The starting design was an 83-residue minibinder of four helices, modelled against FliS from Pseudomonadota, the chaperone that assists the export of flagellin.

Target sequence: MFATAVRSSTSLYQRQAGAYNQVAVSTGVGGASAHGLIGMLYDGLMESMAQARGAMRSKSVDAKHRAIRRALAIVDDGLRAGLNLEAGGQLAAGLNDLYAYVTLRLTHANLHNDESAIDECVRLIEPLRSAWAQIGDQAPI

Starting design: SPRKELEELASRLFSDAGNEEKAKKLLKDFEDDDDDDEEYIEEIIEKEEEKFEEIKDKKPNLPENVQLIQQQIIKAFRKAAKS

Predicted structure:
């Protein structure tokens, strides 16, 4: 717990989190906040997987563990925990199954330093992120 | 209408302010508790492997079906985007 105090006030993570919060709050009128939050979680997941791949290549075990932990938390605590399986029907059930598979593959990649498992997760998630972003790209007229 | 379907889907996926708090927490927490991070990851790995083995018993085709599931999700997202 004391280690959280070493986080610098200019850390990139705090700046990104602040920007995300300001954008989500300031543009939340009209219900787009939930869509924007899911998009941010997809973006964070993609970033974490890229960081894990880079950490594997540079043989930085600590950076790999942090990146994989962040990716797993985004999938489990962000994306999957937000699913309403009854209201979302088969779409939510499919998302839940996809996310469960991704957590297994990310865990496997971490344990075995298996970049191909990361690449598989990227192939599964990036098209979802892109298609989700295109929904929000309906420009206000 | 497709726009209402999108709003209902987004609301069901992220229906409350707890999702905003989770997003903030997810971005912050990984610089905390370095010793706990390693134990936490190992615990997650063990539990996810056990869950996947159970899923393989109940849904033995999930690894084979994941790309089909993904394509169905993408199709649904793109359908909503065209509306």
């Amino acid at each position: 717990m004391f280690a959280t105090a070493v986080r610098s006030s200019t850390s990139l993570y705090q700046r990104q989190a602040g920007a995300y919060n300001q954008v989500a709050v300031s543009t939340g009128v009209g219900g787009a906040s939930a869509h924007g939050l899911i998009g941010m979680l997809y973006d964070g997941l993609m970033e974490s997987m890229a960081q894990a791949r880079g950490a594997m290549r540079s043989k930085s075990v600590d950076a790999k563990h942090r990146a994989i932990r962040r990716a797993l938390a985004i999938v489990d605590d962000g994306l999957r925990a937000g699913l309403n399986l009854e209201a979302g029907g088969q779409l939510a059930a499919g998302l839940n199954d996809l996310y469960a598979y991704v957590t297994l593959r990310l865990t496997h990649a971490n344990l075995h330093n298996d970049e191909s498992a990361i690449d598989e997760c990227v192939r599964l998630i990036e098209p979802l992120r892109s298609a989700w972003a295109q929904i929000g790209d309906q420009a206000p007229i | 209408s497709p726009r209402k379907e999108l709003e209902e889907l987004a609301s069901r996926l992220f229906s409350d302010a707890g999702n905003e708090e989770k997003a903030k927490k997810l971005l912050k927490d990984f610089e905390d508790d370095d010793d706990d991070d390693e134990e936490y990851i190992e615990e997650i790995i063990e539990k996810e492997e056990e869950k996947f083995e159970e899923i393989k018993d109940k849904k033995p085709n999930l690894p084979e079906n994941v790309q089909l599931i993904q394509q169905q999700i993408i199709k649904a997202f793109r359908k909503a985007a065209k509306s």

The binder's fourth helix laid Val66, Ile69, Ile73, Ile74 and Phe77 along a largely nonpolar surface formed by the target's Leu91, Gly94, Leu95, Leu98, Tyr101, Leu124, Pro127, Leu128, Ala131 and Trp132. Leu13 of the first helix also reached the target's Leu95, and the adjoining loop set Phe14 against the target's Leu37, Ile38 and Leu41. The middle helices made more scattered contacts, with salt bridges nearby from the binder's Asp37 and Lys59 to the target's Arg69 and Asp97, respectively.

All structures and effects on binding described here were computed, and none was measured. Each candidate carried one or more changes to the binder and was compared with the reference, the best design up to that point, which at first was the starting design.

The first candidate, F30V, was predicted to be tolerated. Phe30 lay in a binder loop against the target's Arg70, and the smaller valine kept that contact. The aromatic ring therefore seemed unnecessary for covering the arginine. With nothing gained overall, the change was not kept.

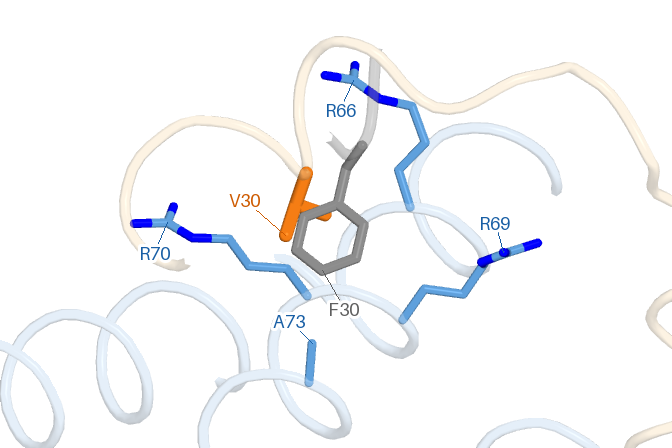
F30V is shown near the target's Arg66, Arg69, Arg70 and Ala73, with the old side chain gray, the new one orange and target residues blue. Here and below, any dashes link polar atoms that lie close in one sampled model; some don't hold up in repeat predictions, and the text doesn't count them.

L27A, in the second helix, left predicted binding about the same. Leucine had made no lasting contact with the target, whereas alanine rested against the target's Met40 and Leu41, and the binder's Lys22 reached the target's Asp77. A shorter side chain may have allowed a closer approach, but the reference stayed as it was.

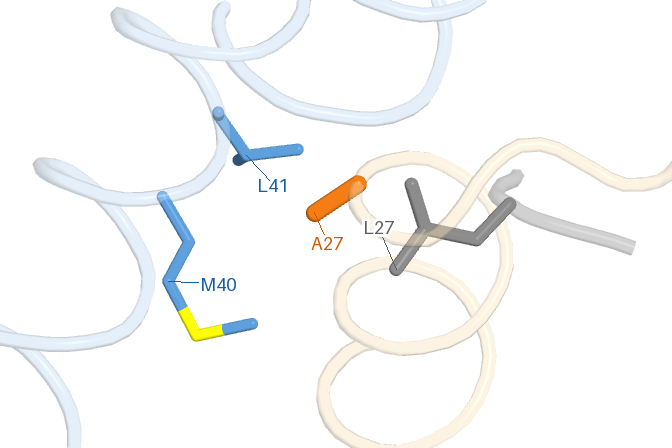
L27A is shown beside the target's Met40 and Leu41, with the old binder laid onto the new pose.

The candidate carrying L13M was expected to be neither a stronger nor a weaker binder. At this first-helix position, methionine retained leucine's contact with the target's Leu83 and exchanged Leu95 for Ile38. One nonpolar contact apparently substituted for another, and leucine was retained.

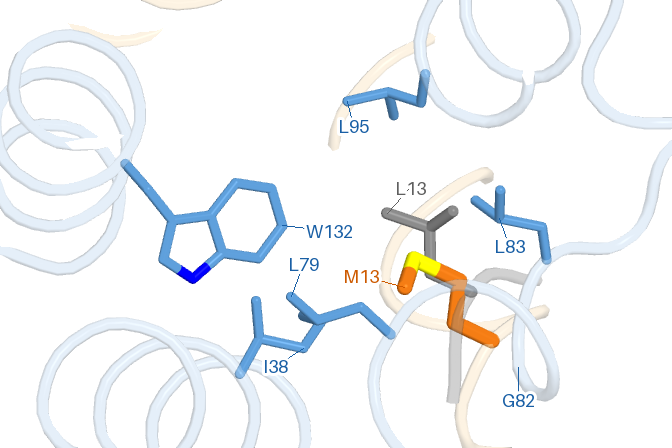
L13M is shown among the target's Ile38, Leu83, Leu95 and Trp132.

R12F, one position earlier, was predicted to be tolerated. Arginine had hydrogen-bonded to the backbone of Ala87 in a target loop; phenylalanine gave up that bond and lay against Ala87 and Gly88. Salt bridges appeared elsewhere, from the binder's Asp33 and Lys47 to the target's Arg66 and Asp76. The hydrogen bond looked dispensable, though the exchange did not displace the reference.

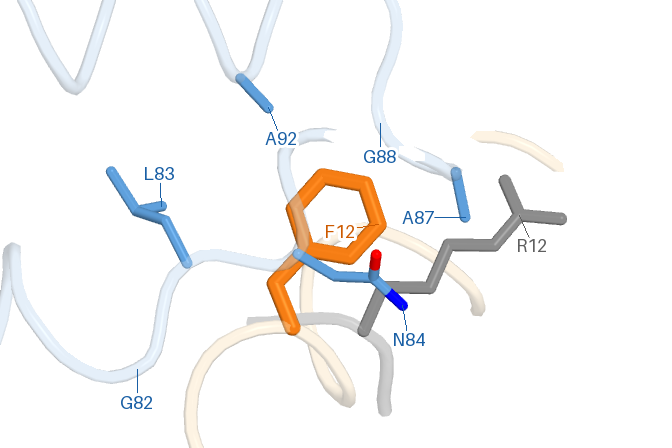
R12F is shown beside the target's Asn84, Ala87 and Gly88.

The combination F14L/K59W/Q70R was predicted to be severely damaging and was discarded. The binder could no longer be placed reliably, so only the old contacts offered clues. The changes shrank the ring lying against the target's Leu37, Ile38 and Leu41, removed the charge paired with its Asp97, and replaced a fourth-helix glutamine that had bonded to the backbone of its Arg123 and Leu124. Their separate costs could not be distinguished.

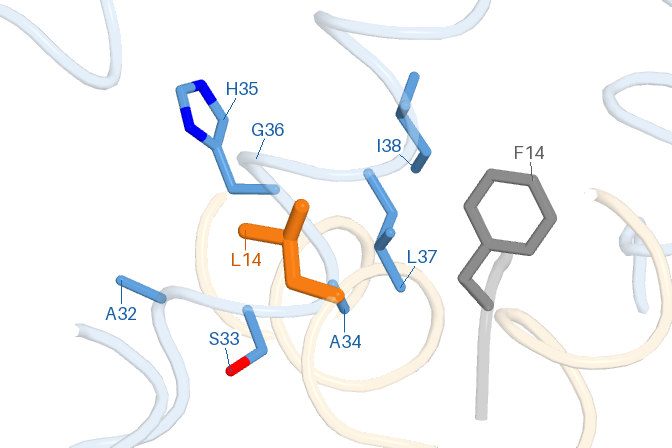
F14L is shown near the target's Ala34, Leu37 and Ile38, with the variant laid onto the earlier design's pose.

With F14V/I73Y/R78Y, the design was expected to be a far weaker binder, and its position on the target was uncertain. The binder's Arg78 had only grazed the target's Ala131, but Phe14 and Ile73 had both occupied nonpolar surroundings. Valine may have left space unfilled, or tyrosine may have crowded the target's Leu91, Gly94, Leu95 and Leu128. No single change could be blamed, and none was kept.

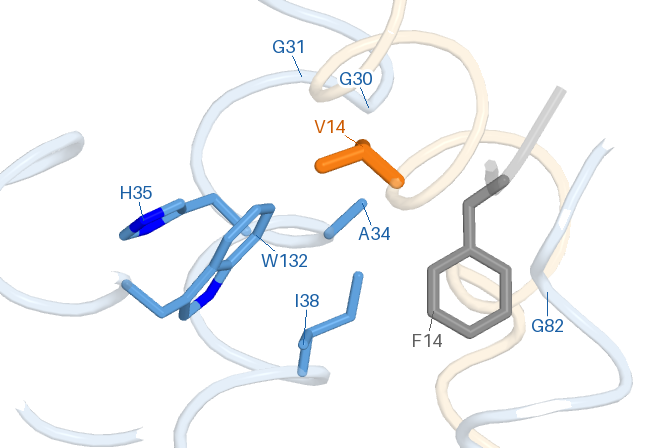
F14V is shown near the target's Ala34, Ile38, Gly82 and Trp132.

F30W made little difference to predicted binding. Tryptophan touched the target's Arg70, just as phenylalanine and valine had. This indifference to size suggested an open site at the edge of the interface, and the reference was unchanged.

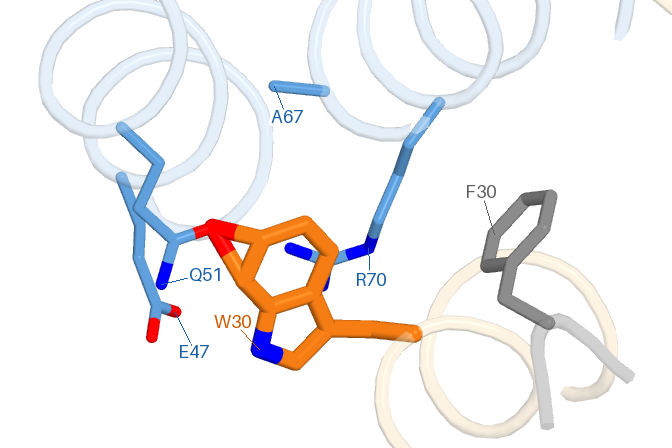
F30W is shown near the target's Glu47, Gln51, Ala67 and Arg70, with the old binder laid onto the new pose.

D34Q/E48L/K59N was predicted to be damaging and was set aside. Loop position 34 had no stable partner before or after. In the third helix, leucine relieved the repulsion between Glu48 and the target's Asp76 and touched its Leu72, but forfeited a hydrogen bond to its Thr103. Asn59 lost the salt bridge to the target's Asp97, and the binder's Phe77 left the target's Leu128. These losses may have outweighed the relief.

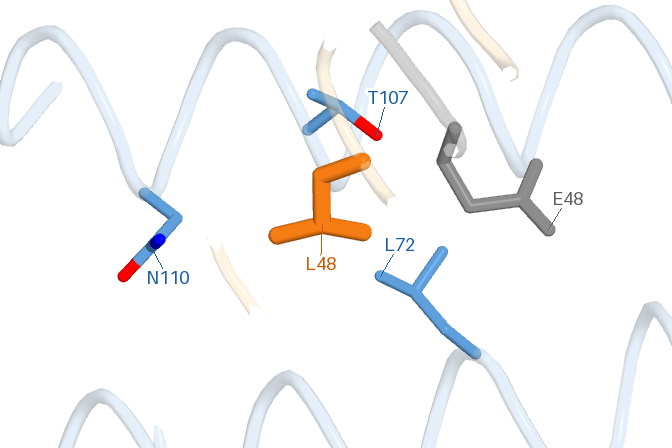
E48L is shown near the target's Leu72, Thr107 and Asn110, with the old binder laid onto the new pose.

A much weaker binder was expected from R12I/V66T/Q70I, which yielded no dependable binding arrangement and was dropped. Threonine brought a hydroxyl to where Val66 had met the target's Leu98, Tyr101 and Leu124, a potentially costly place to bury a polar group. The isoleucines could not reproduce the side-chain hydrogen bonds of the binder's Arg12 and Gln70. Which change mattered was unresolved.

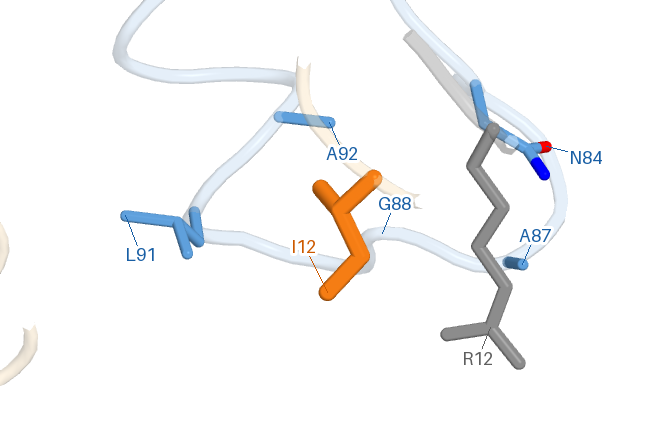
R12I is shown near the target's Asn84, Ala87, Gly88 and Leu91.

On its own, D34Q was predicted to be tolerated, and the reference remained. Neither aspartate nor glutamine engaged the target consistently. The earlier cost of D34Q/E48L/K59N thus probably arose at position 48, position 59 or both.

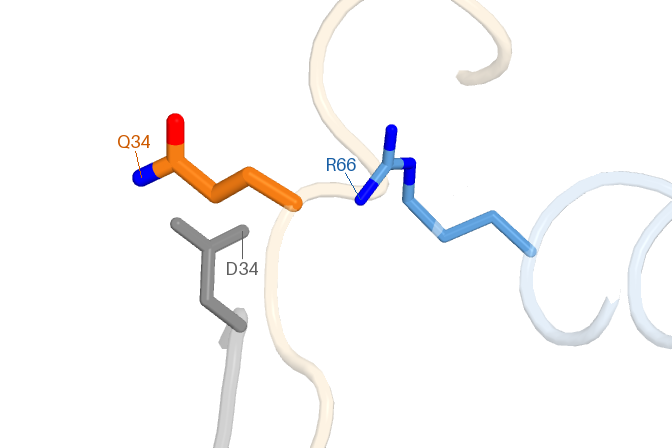
D34Q is shown near the target's Arg66, with the old binder laid onto the new pose.

A81S, near the end of the fourth helix, had a neutral predicted effect and was not adopted. Serine still touched the target's Ile135, but lost alanine's contact with Gln134 and its backbone hydrogen bond to Gln138. These peripheral interactions seemed to contribute little, or were offset as the binder's Phe14 reached the target's Trp132.

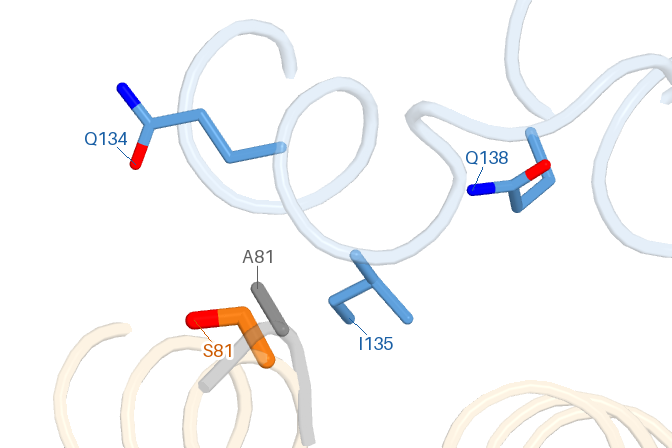
A81S is shown beside the target's Gln134, Ile135 and Gln138.

The R12I/F30V/I45K candidate was expected to bind about as well as the reference, which it did not replace. Ile12 touched the target's Gly88, Leu91 and Ala92 and made a backbone hydrogen bond with its Asn84. Val30 stayed on the target's Arg70, and Lys45, unlike the previous isoleucine, reached its Leu111. Since R12I was accommodated here, suspicion for the failure of R12I/V66T/Q70I shifted toward the fourth helix.

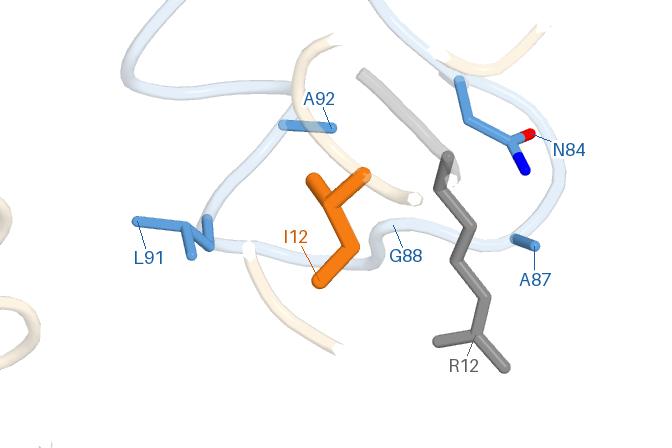
R12I is shown among the target's Asn84, Gly88, Leu91 and Ala92.

E31Q was predicted to be tolerated but was not retained. This loop position had no persistent partner with or without its charge. New contacts appeared at a distance, including the binder's Leu6 with the target's His35, but brought no net benefit.

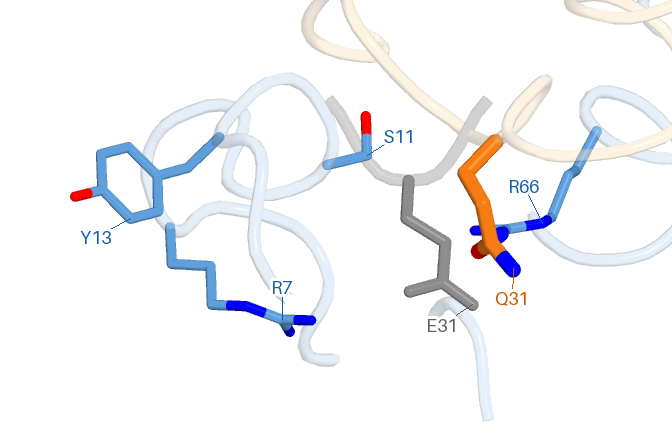
E31Q is shown near the target's Arg7, Ser11, Tyr13 and Arg66.

For I73H, the predicted effect was severely damaging, and no reliable complex emerged. Isoleucine had nestled among the target's Leu91, Gly94, Leu95 and Leu128, which offered little to satisfy the polar nitrogens of a flat histidine ring. The site appeared to need an aliphatic side chain, so I73Y might also have sufficed to spoil F14V/I73Y/R78Y. Isoleucine stayed.

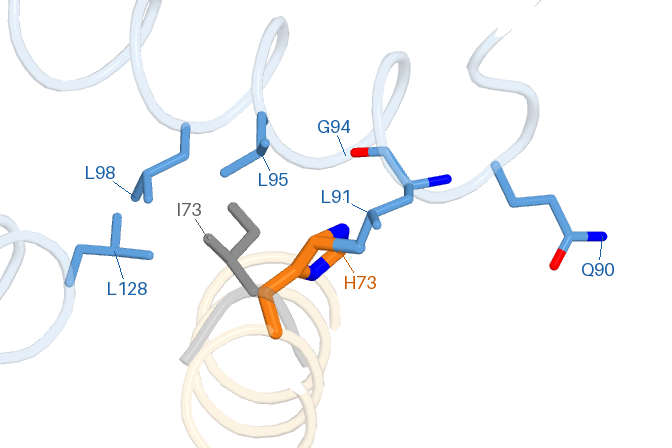
I73H is shown among the target's Leu91, Gly94, Leu95 and Leu128.

A23V/E31Q/F77E was expected to give a far weaker binder, with no well-defined placement, and was discarded. E31Q had been harmless alone. Valine added bulk where Ala23 had met the target's Leu37, while glutamate put a charge where Phe77 had lain against its Leu128, Ala131 and Trp132. Burial of that charge was the likelier cause, although it was not tested separately.

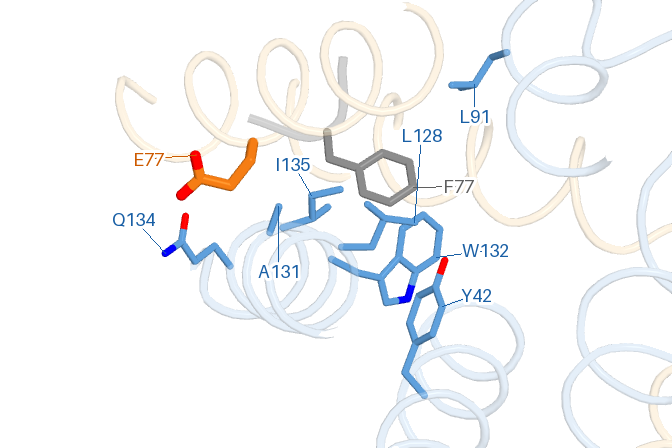
F77E is shown near the target's Leu128, Ala131 and Trp132, with the variant laid onto the earlier design's pose.

F77L was predicted to be damaging, though less drastically. Leucine kept the target's Ala131 and Trp132 and gained Ile135, but no longer reached Leu128. The binder's Gln70 also lost the target's Leu128, and its Ala81 lost the target's Gln134. Nonpolar character alone seemed insufficient without the breadth of the ring, and phenylalanine was kept.

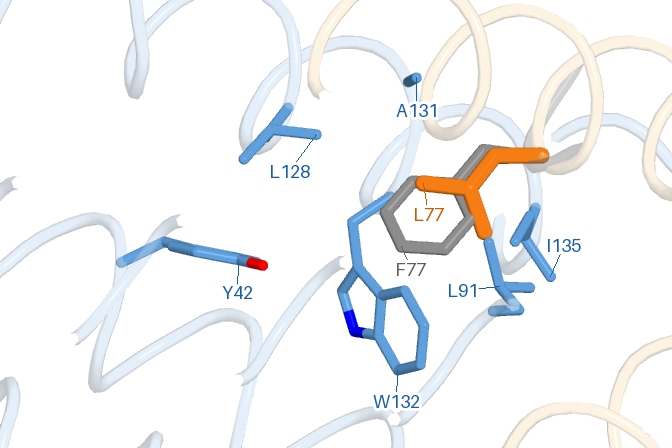
F77L is shown among the target's Leu128, Ala131, Trp132 and Ile135.

K51A, in the third helix, was predicted to be advantageous. Lysine had found no regular partner, whereas alanine settled against the target's Leu104, taking over that contact from the binder's Phe52. The binder's Lys22 and Ala23 also engaged the target's Asp77 and Leu41, respectively. Replacing a long, charged side chain with a small, helix-favoring one plausibly let the binder sit closer. This candidate became the reference.

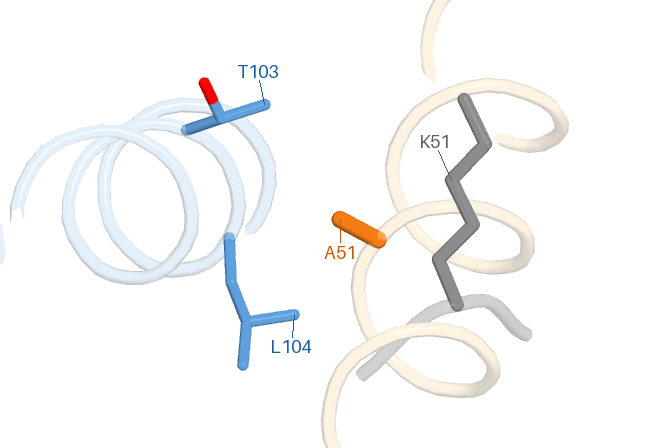
K51A is shown beside the target's Thr103 and Leu104.

Added to K51A, D34E/Y40I/Q70K was expected to make a stronger binder still. Glu34, like aspartate, had no consistent partner. In the reference, Tyr40 had hydrogen-bonded to the target's His65, Arg69 and Asn110; isoleucine lost those bonds but lay against His65, Arg66 and Arg69. The binder's Asp35 now touched the target's Arg69, and its Glu43 formed a salt bridge with it. Lys70 stayed against the target's Leu98 and Leu124, while losing Leu128 and glutamine's backbone hydrogen bonds, which were evidently not essential. Better pairing around Arg69 may have helped, but no individual change could be credited. All three were carried forward.

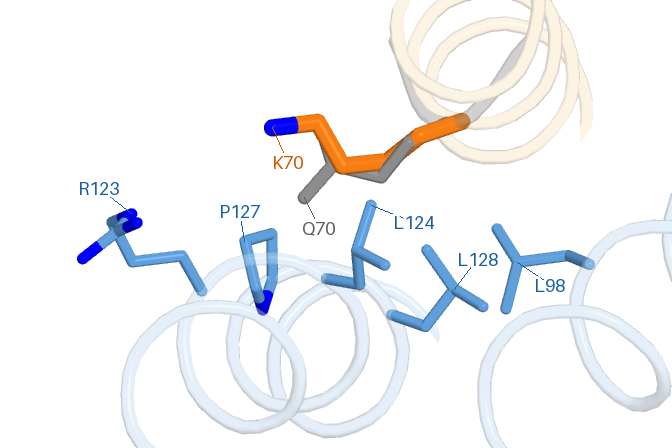
Q70K is shown near the target's Leu98, Arg123, Leu124 and Leu128.

The best design overall thus carried D34E/Y40I/K51A/Q70K. Its interface was modelled with confidence, and it was expected to be a far stronger binder than the starting design.

Final design: SPRKELEELASRLFSDAGNEEKAKKLLKDFEDDEDDDEEIIEEIIEKEEEAFEEIKDKKPNLPENVQLIKQQIIKAFRKAAKS

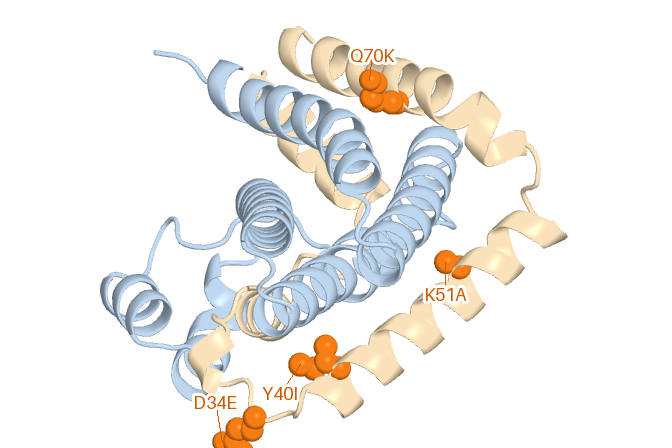
The whole final complex is shown with the target pale blue, the binder pale orange and the side chains that differ from the start as orange spheres.

The predictions favored, above all, a close nonpolar fit between the binder's fourth helix and the target surface spanning Leu91, Leu95, Leu128 and Trp132. They favored aliphatic isoleucine at binder position 73 and the broad ring of phenylalanine at 77. Phe14 and Val66 also seemed worth preserving, although each was changed only alongside other residues. Alanine suited position 51, facing the target's Leu104, while Ile40 and Lys70 were supported only as part of a combination.

Around that core, the favored design placed acidic side chains at 33, 35 and 43 near the target's Arg69, and lysines at 47 and 59 opposite its Asp76 and Asp97, though none of these pairs was tested alone. Binder positions 12, 13, 27, 30, 31, 34 and 81 accepted the single substitutions tried without clear benefit, and extra contacts did not by themselves signal improvement. What the predictions argued against was polar or charged groups in the nonpolar core, bulky rings at 73 and a smaller side chain at 77.